Biochemist: The target is a transcriptional regulator from Mesonia, possibly just one domain of it: MVSCSEEKKNLVERLGIQFERELNITPLAARILALLILTPSEGLTFDEITQITGASKSSISTNVNLLLQLKTIDYFTKPGDRKRYFKVTSNYLEINLNENLLKVNRELEIIDSIDQFNRKYEDNQSEKRKIRQLYQEYLRSQQENLKETIKKISKI

The starting minibinder is: DDNDYIFLQFMFQNFARFIRRQARAAAASLSSSADSERIDEIIDELIRRARQNFDELMREARQ

Predicted structure:
């Protein structure tokens, strides 16, 4: 049987693994980010993050500062309370979509360079060139799709 | 060429899964249900158009 607390732990772990891979950050930073996503409007203090994760205070400090520097999380204070409450940055989706667009742009740059090299220095098979060109067309379509989506999200 | 199709399918499935999960995380952090629904609609459109683009790629690759 899985309790509500156990379901939350399982979801934090699954999201953390995804964020570690997709954002190329440490396992602890990814788990902190996942935890904060699941704690939407009230945030968590440094001590609460430390208690929930079970990691050392020095490790939490390092990884919270990394996430702050990456602008994936932010903090606020509450009236009458001097503690920082950490939460996911309000434009987190826009930031992630922009990172995806940058990846598409870099992949297109690499493929364009490969295409220019193949035309200049080696005869390539038409089938492999066809597949590469189709993938370029797909990437350009995704580039436009992402740009439009980012514009729509930024107006919210 | 079967390997090329498998690679392209894998790339698309990873893209779609990643974007959907990011949209769910963002919607969960919002205080307004109207904003959450609007984000869901926008992300659904992104995924739908990405699917269309991918299906066209696969159709042309199989010619």
């Amino acid at each position: 049987m899985v309790s509500c607390s156990e379901e939350k732990k399982n979801l934090v772990e699954r999201l953390g693994i995804q964020f570690e891979r997709e954002l190329n950050i440490t396992p602890l930073a990814a788990r902190i980010l996942a935890l904060l996503i699941l704690t939407p409007s009230e945030g968590l203090t440094f001590d609460e993050i430390t208690q929930i994760t079970g990691a050392s205070k020095s490790s939490i400090s390092t990884n919270v500062n990394l996430l702050l520097q990456l602008k994936t999380i932010d903090y606020f204070t509450k009236p009458g309370d001097r503690k920082r409450y950490f939460k996911v940055t309000s434009n987190y989706l826009e930031i992630n979509l922009n990172e995806n667009l940058l990846k598409v742009n870099r992949e297109l740059e690499i493929i364009d360079s490969i295409d220019q090299f193949n035309r200049k220095y080696e005869d390539n098979q038409s089938e492999k060139r066809k597949i590469r060109q189709l993938y370029q067309e797909y990437l350009r379509s995704q580039q436009e799709n992402l740009k439009e989506t980012i514009k729509k999200i930024s107006k919210i | 060429d079967d390997n090329d199709y498998i690679f392209l399918q894998f790339m698309f499935q990873n893209f779609a899964r990643f974007i959907r999960r990011q949209a769910r995380a963002a919607a969960a952090s919002l205080s307004s249900s109207a904003d959450s629904e609007r984000i869901d609609e926008i992300i659904d459109e992104l995924i739908r158009r990405a699917r269309q683009n991918f299906d066209e790629l696969m159709r042309e690759a199989r010619q």

Structural biologist: Every structure here is computed, and every effect on binding is judged from those predictions rather than measured.

Biochemist: In the first trial, is binding lost with glutamine 63 to methionine?

Structural biologist: No, it is predicted to be preserved. The binder's terminal Gln63 has a backbone hydrogen bond with target Lys130, while methionine makes no steady contact, so that bond seems dispensable. The starting design remains our reference.

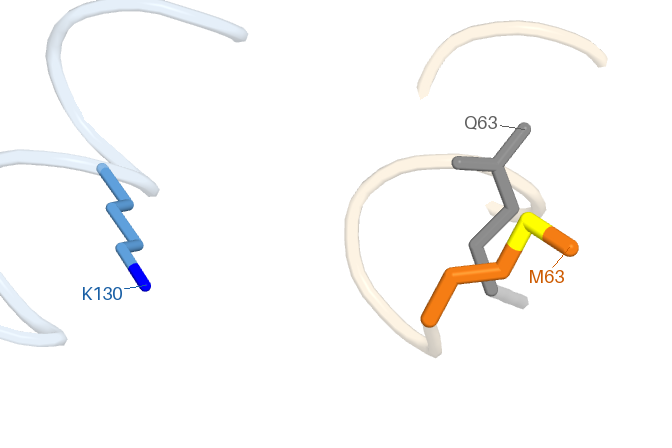
Glutamine 63 to methionine near target Lys130, with the old side chain gray, the new one orange and target residues blue. These views use one predicted model apiece and draw its polar contacts as dashes; the text follows the consensus of the predictions, so the two can differ.

Biochemist: Do leucine 46 to asparagine, leucine 57 to isoleucine and glutamate 60 to tryptophan make a poorer binder than the reference?

Structural biologist: Yes, a far poorer one in the prediction. In the reference's second helix, Leu46 rests on target Asn145 and Thr149, Leu57 on target Leu134, Tyr135 and Tyr138, and Glu60 on target Leu134. The variant cannot be placed reliably, so its contacts offer no explanation.

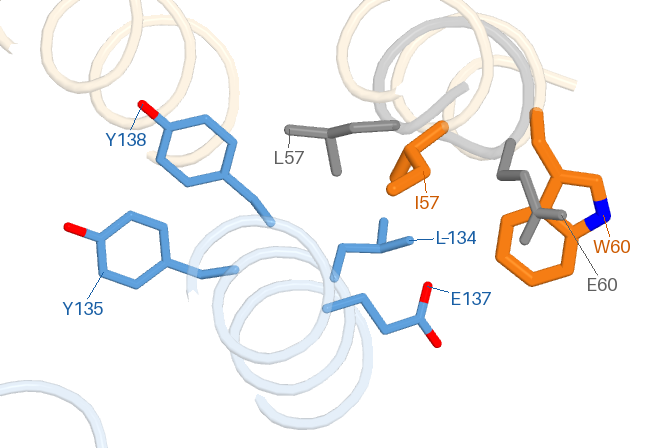
Leucine 57 to isoleucine and glutamate 60 to tryptophan, with target Leu134, Tyr135, Glu137 and Tyr138.

Biochemist: After leucine 8 to arginine, phenylalanine 54 to tryptophan and leucine 57 to serine, does binding go down?

Structural biologist: Yes, predicted binding goes down. Arg8 gains a salt bridge to target Glu107, and Trp54 reaches target Tyr135 as well as Tyr138. But small, polar Ser57 only grazes the hydrophobic patch that leucine covered, which may outweigh those gains.

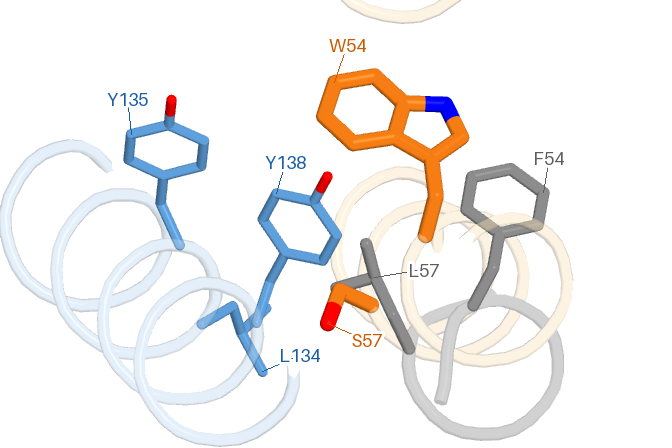
Leucine 57 to serine and phenylalanine 54 to tryptophan, with target Leu134, Tyr135 and Tyr138.

Biochemist: Does glutamine 22 to valine tend to improve or spoil binding?

Structural biologist: It improves predicted binding greatly. Gln22, in the binder's first helix, hydrogen-bonds to target Tyr92 and lies against Asn96. Valine gives up that bond and nestles among target Ile37, Tyr92 and Leu93. The pose shifts, bringing binder Arg21 onto target Ile37 and binder Ala23 onto target Leu93. A compact nonpolar side chain probably suits this greasy site better than an amide. This becomes the reference.

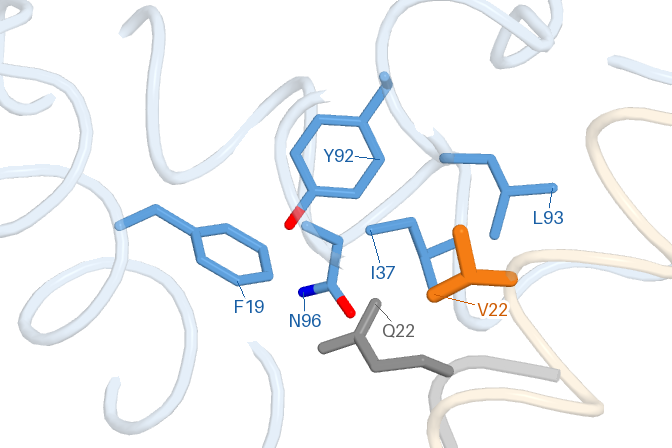
Glutamine 22 to valine, with target Phe19, Ile37, Tyr92, Leu93 and Asn96.

Biochemist: Is binding lost with isoleucine 19 to leucine, leucine 46 to isoleucine and arginine 49 to glycine?

Structural biologist: Yes, predicted binding declines steeply, and no dependable pose emerges. In the reference, Ile19 meets target Leu97, Leu46 meets target Thr149, and Arg49 pairs with target Glu148. Glycine cannot form that salt bridge and tends to loosen helices, but either of the other edits could also matter.

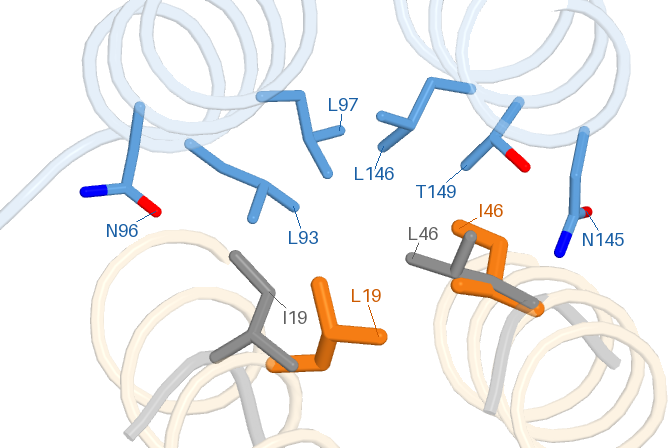
Leucine 46 to isoleucine and isoleucine 19 to leucine, overlaid on the earlier pose, with target Leu93, Leu97, Asn145 and Thr149.

Biochemist: Is the asparagine 53 to glutamine variant a poorer binder?

Structural biologist: No, it is predicted to be equivalent. The longer amide keeps its contact with target Tyr138 and hydrogen bond to Gln142, and adds a bond to Asn145. Binder Leu46 loses its backbone bond to that same asparagine, so the changes may cancel. The reference stays.

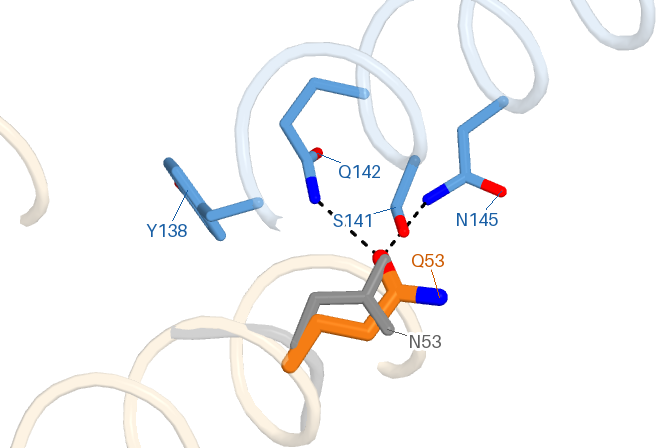
Asparagine 53 to glutamine, with target Tyr138, Ser141, Gln142 and Asn145.

Biochemist: After phenylalanine 15 to tyrosine, phenylalanine 18 to alanine and isoleucine 39 to leucine, does binding go down?

Structural biologist: Yes, sharply in the model. Leu39 keeps target Ile153 and Ile156 and adds Leu93, but Tyr15 only brushes target Asn100, where phenylalanine sat snugly. Ala18 gives up the ring's contacts with target Leu15, Phe19 and Ile37. Uncovering that hydrophobic surface is a plausible cause, though it is not isolated.

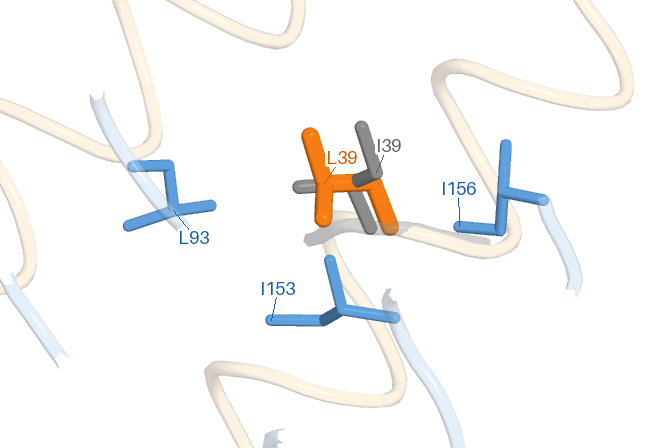
Isoleucine 39 to leucine, with the old binder overlaid on the new pose, beside target Leu93, Ile153 and Ile156.

Biochemist: Do serine 29 to asparagine, leucine 57 to phenylalanine and alanine 61 to leucine improve or spoil binding?

Structural biologist: They improve predicted binding. In the binder's loop, Ser29 contacts target Lys87 and the backbone of Val88; asparagine instead hydrogen-bonds to the backbone of target Ser41 and leans on Phe76. Phe57 sets an aromatic ring against the same target Leu134, Tyr135 and Tyr138. Leu61 reaches target Ile131, where alanine hardly met the surface. Fuller nonpolar coverage and the new loop anchor could each help. All three edits enter the reference.

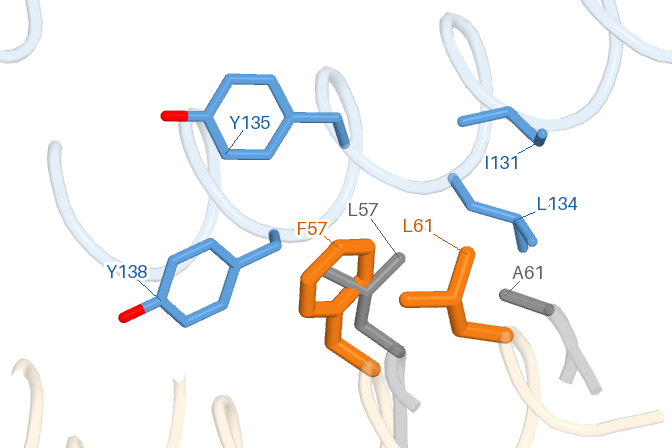
Leucine 57 to phenylalanine and alanine 61 to leucine, with target Ile131, Leu134, Tyr135 and Tyr138.

Biochemist: On this new reference, is binding lost with asparagine 53 to glutamine?

Structural biologist: Yes, predicted binding declines. Glutamine bonds to target Ser141 and Asn145 instead of Gln142, while binder Ala26 and Leu46 lose their backbone bonds to target Lys87 and Asn145. The extra length seems to reshuffle bonds without benefit, at a cost that depends on the surrounding design.

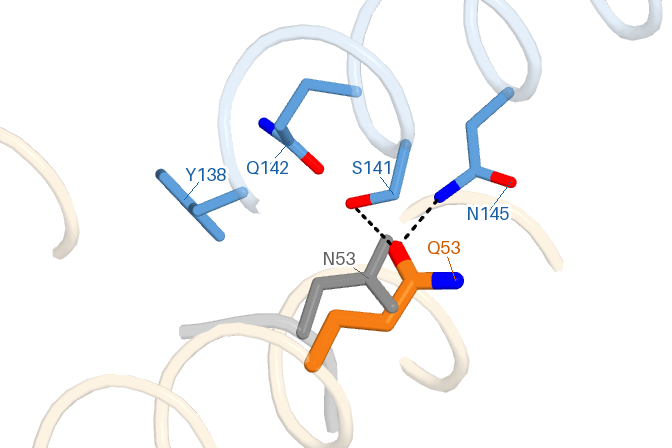
Asparagine 53 to glutamine, with target Tyr138, Ser141, Gln142 and Asn145.

Biochemist: Do aspartate 1 to asparagine, alanine 28 to leucine and asparagine 53 to glutamine make a poorer binder?

Structural biologist: Yes, a poorer one by prediction. Binder position 1 has no stable contact either way, and Gln53 keeps the bond to target Gln142. Leu28 loses alanine's fit against target Ser41, and binder Arg21 leaves target Ile37 and Leu38, suggesting trouble around the loop.

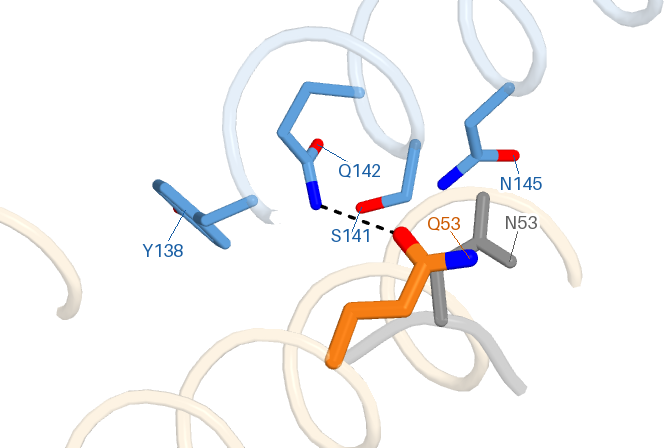
Asparagine 53 to glutamine beside target Tyr138, Ser141, Gln142 and Asn145.

Biochemist: After phenylalanine 15 to glutamate, asparagine 29 to isoleucine and leucine 30 to glutamate, does binding go down?

Structural biologist: Yes, it is expected to go down. Glu15 only skims target Asn100, and Glu30 loses leucine's faint contact with target Lys87. Ile29 moves to target Ile37, and its side chain cannot hydrogen-bond to target Ser41. Losing the ring or the loop anchor could account for it.

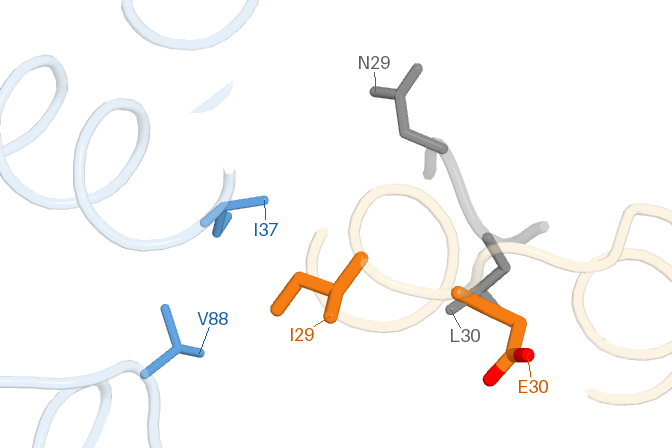
Asparagine 29 to isoleucine and leucine 30 to glutamate, with the old binder overlaid on the new pose, near target Ile37 and Val88.

Biochemist: Do arginine 24 to serine, aspartate 35 to tyrosine and arginine 49 to threonine improve or spoil binding?

Structural biologist: They spoil it in the prediction. Binder position 24 has little contact to lose, and Tyr35 meets target Ile156 as aspartate did. Thr49 still touches target Asn145 but, being short and uncharged, drops the salt bridge to Glu148. That may contribute, as may binder Arg21 and Val22 leaving target Ile37.

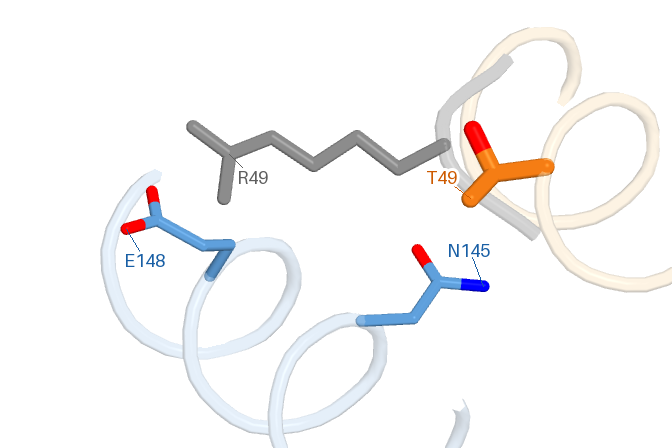
Arginine 49 to threonine, with target Asn145 and Glu148.

Biochemist: Is binding lost with alanine 28 to leucine alone?

Structural biologist: Yes, modelled binding declines. Alanine tucks against target Ser41, whereas leucine finds no lasting partner, and binder Arg21 and Val22 come off target Ile37. As both Leu28 variants suggest, the larger side chain probably disturbs how the loop and first helix sit.

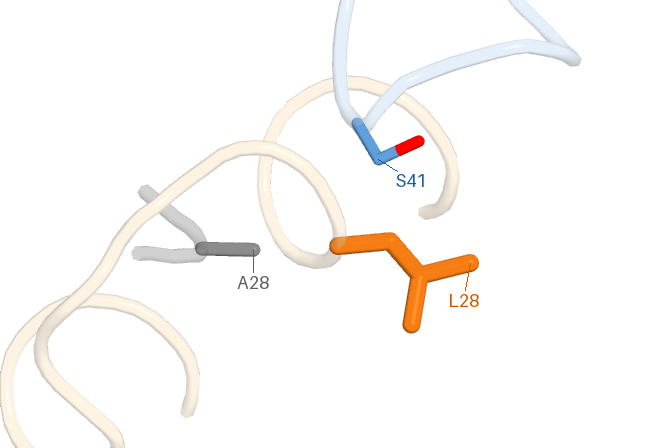
Alanine 28 to leucine, with target Ser41.

Biochemist: Is the leucine 46 to histidine variant a poorer binder?

Structural biologist: Yes, it is predicted to be poorer, even though histidine adds hydrogen bonds to target Asn145 and Thr149 and touches Leu146. Elsewhere, binder Val22 loses target Ile37, and binder Ala26 loses target Lys87 and Thr89. Since asparagine and isoleucine also appear here in poorer variants, leucine's shape may matter as well as its hydrophobicity.

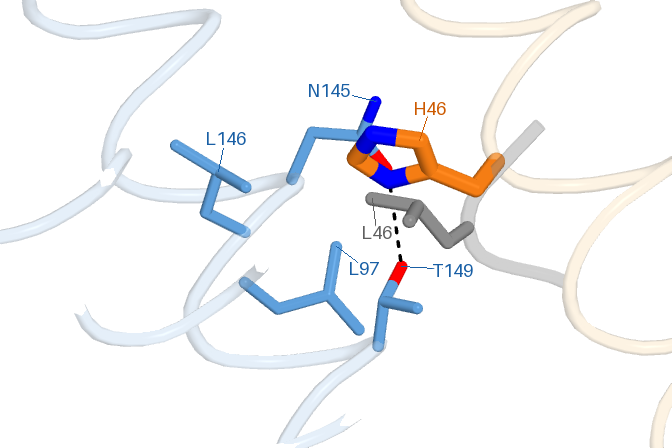
Leucine 46 to histidine, with target Leu97, Asn145, Leu146 and Thr149.

Biochemist: After phenylalanine 18 to leucine, arginine 38 to histidine and arginine 49 to phenylalanine, does binding go down?

Structural biologist: Yes, predicted binding plunges, leaving no trustworthy pose to interpret. The edits remove the ring on target Leu15 and Ile37, the long side chain on target Ile156, and the charge paired with target Glu148. Their separate effects are unknown.

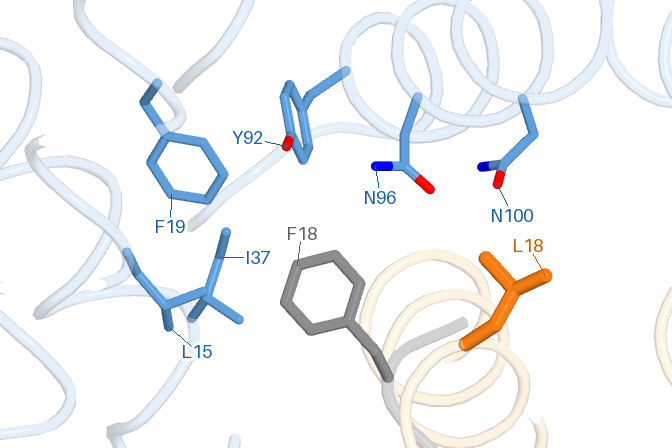
Phenylalanine 18 to leucine, overlaid on the earlier pose, with target Leu15, Phe19, Ile37 and Tyr92.

Biochemist: Does asparagine 29 to arginine improve or spoil binding?

Structural biologist: It is predicted to spoil it. Arginine lies against target Val88, abandoning Ser41 and Phe76, and binder Arg21 and Val22 slip off target Ile37. With the serine and isoleucine variants, this suggests that a short amide anchors the loop best.

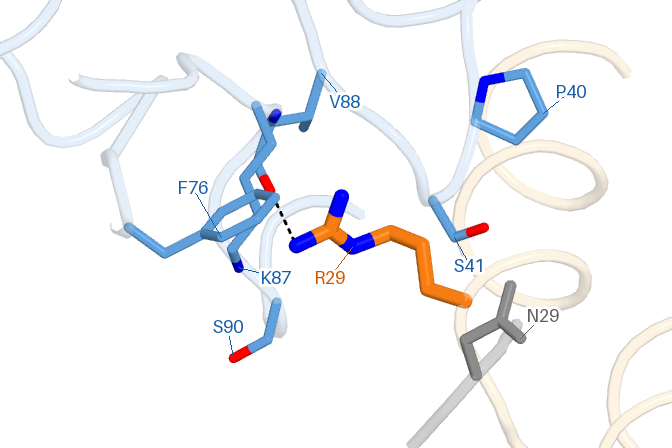
Asparagine 29 to arginine, with target Ser41, Phe76, Lys87 and Val88.

Biochemist: Which design is best overall?

Structural biologist: The reference carrying glutamine 22 to valine, serine 29 to asparagine, leucine 57 to phenylalanine and alanine 61 to leucine. It has a confidently modelled interface and is predicted to bind far better than the start: DDNDYIFLQFMFQNFARFIRRVARAAAANLSSSADSERIDEIIDELIRRARQNFDEFMRELRQ

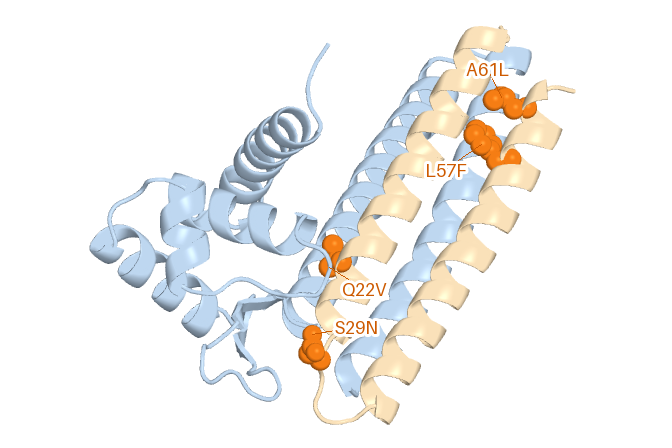
The final complex, with the target pale blue, the binder pale orange and side chains that differ from the start as orange spheres.

Biochemist: What does this target want from a binder?

Structural biologist: In the binder's first helix, the predictions favor a compact nonpolar residue at 22, against target Ile37, Tyr92 and Leu93. In the loop, they favor alanine at 28 and asparagine at 29, beside target Ser41. In the second helix, they favor leucine at 46 by target Thr149, and asparagine at 53 by target Gln142.

On evidence from combined edits only, they also favor phenylalanines at binder positions 15 and 18, arginine at 49 opposite target Glu148, and large hydrophobic residues at 57 and 61 over target Ile131, Leu134, Tyr135 and Tyr138.

They argue against enlarging the loop residues at 28 and 29, shrinking the hydrophobic anchors, or trading a good nonpolar fit for extra hydrogen bonds.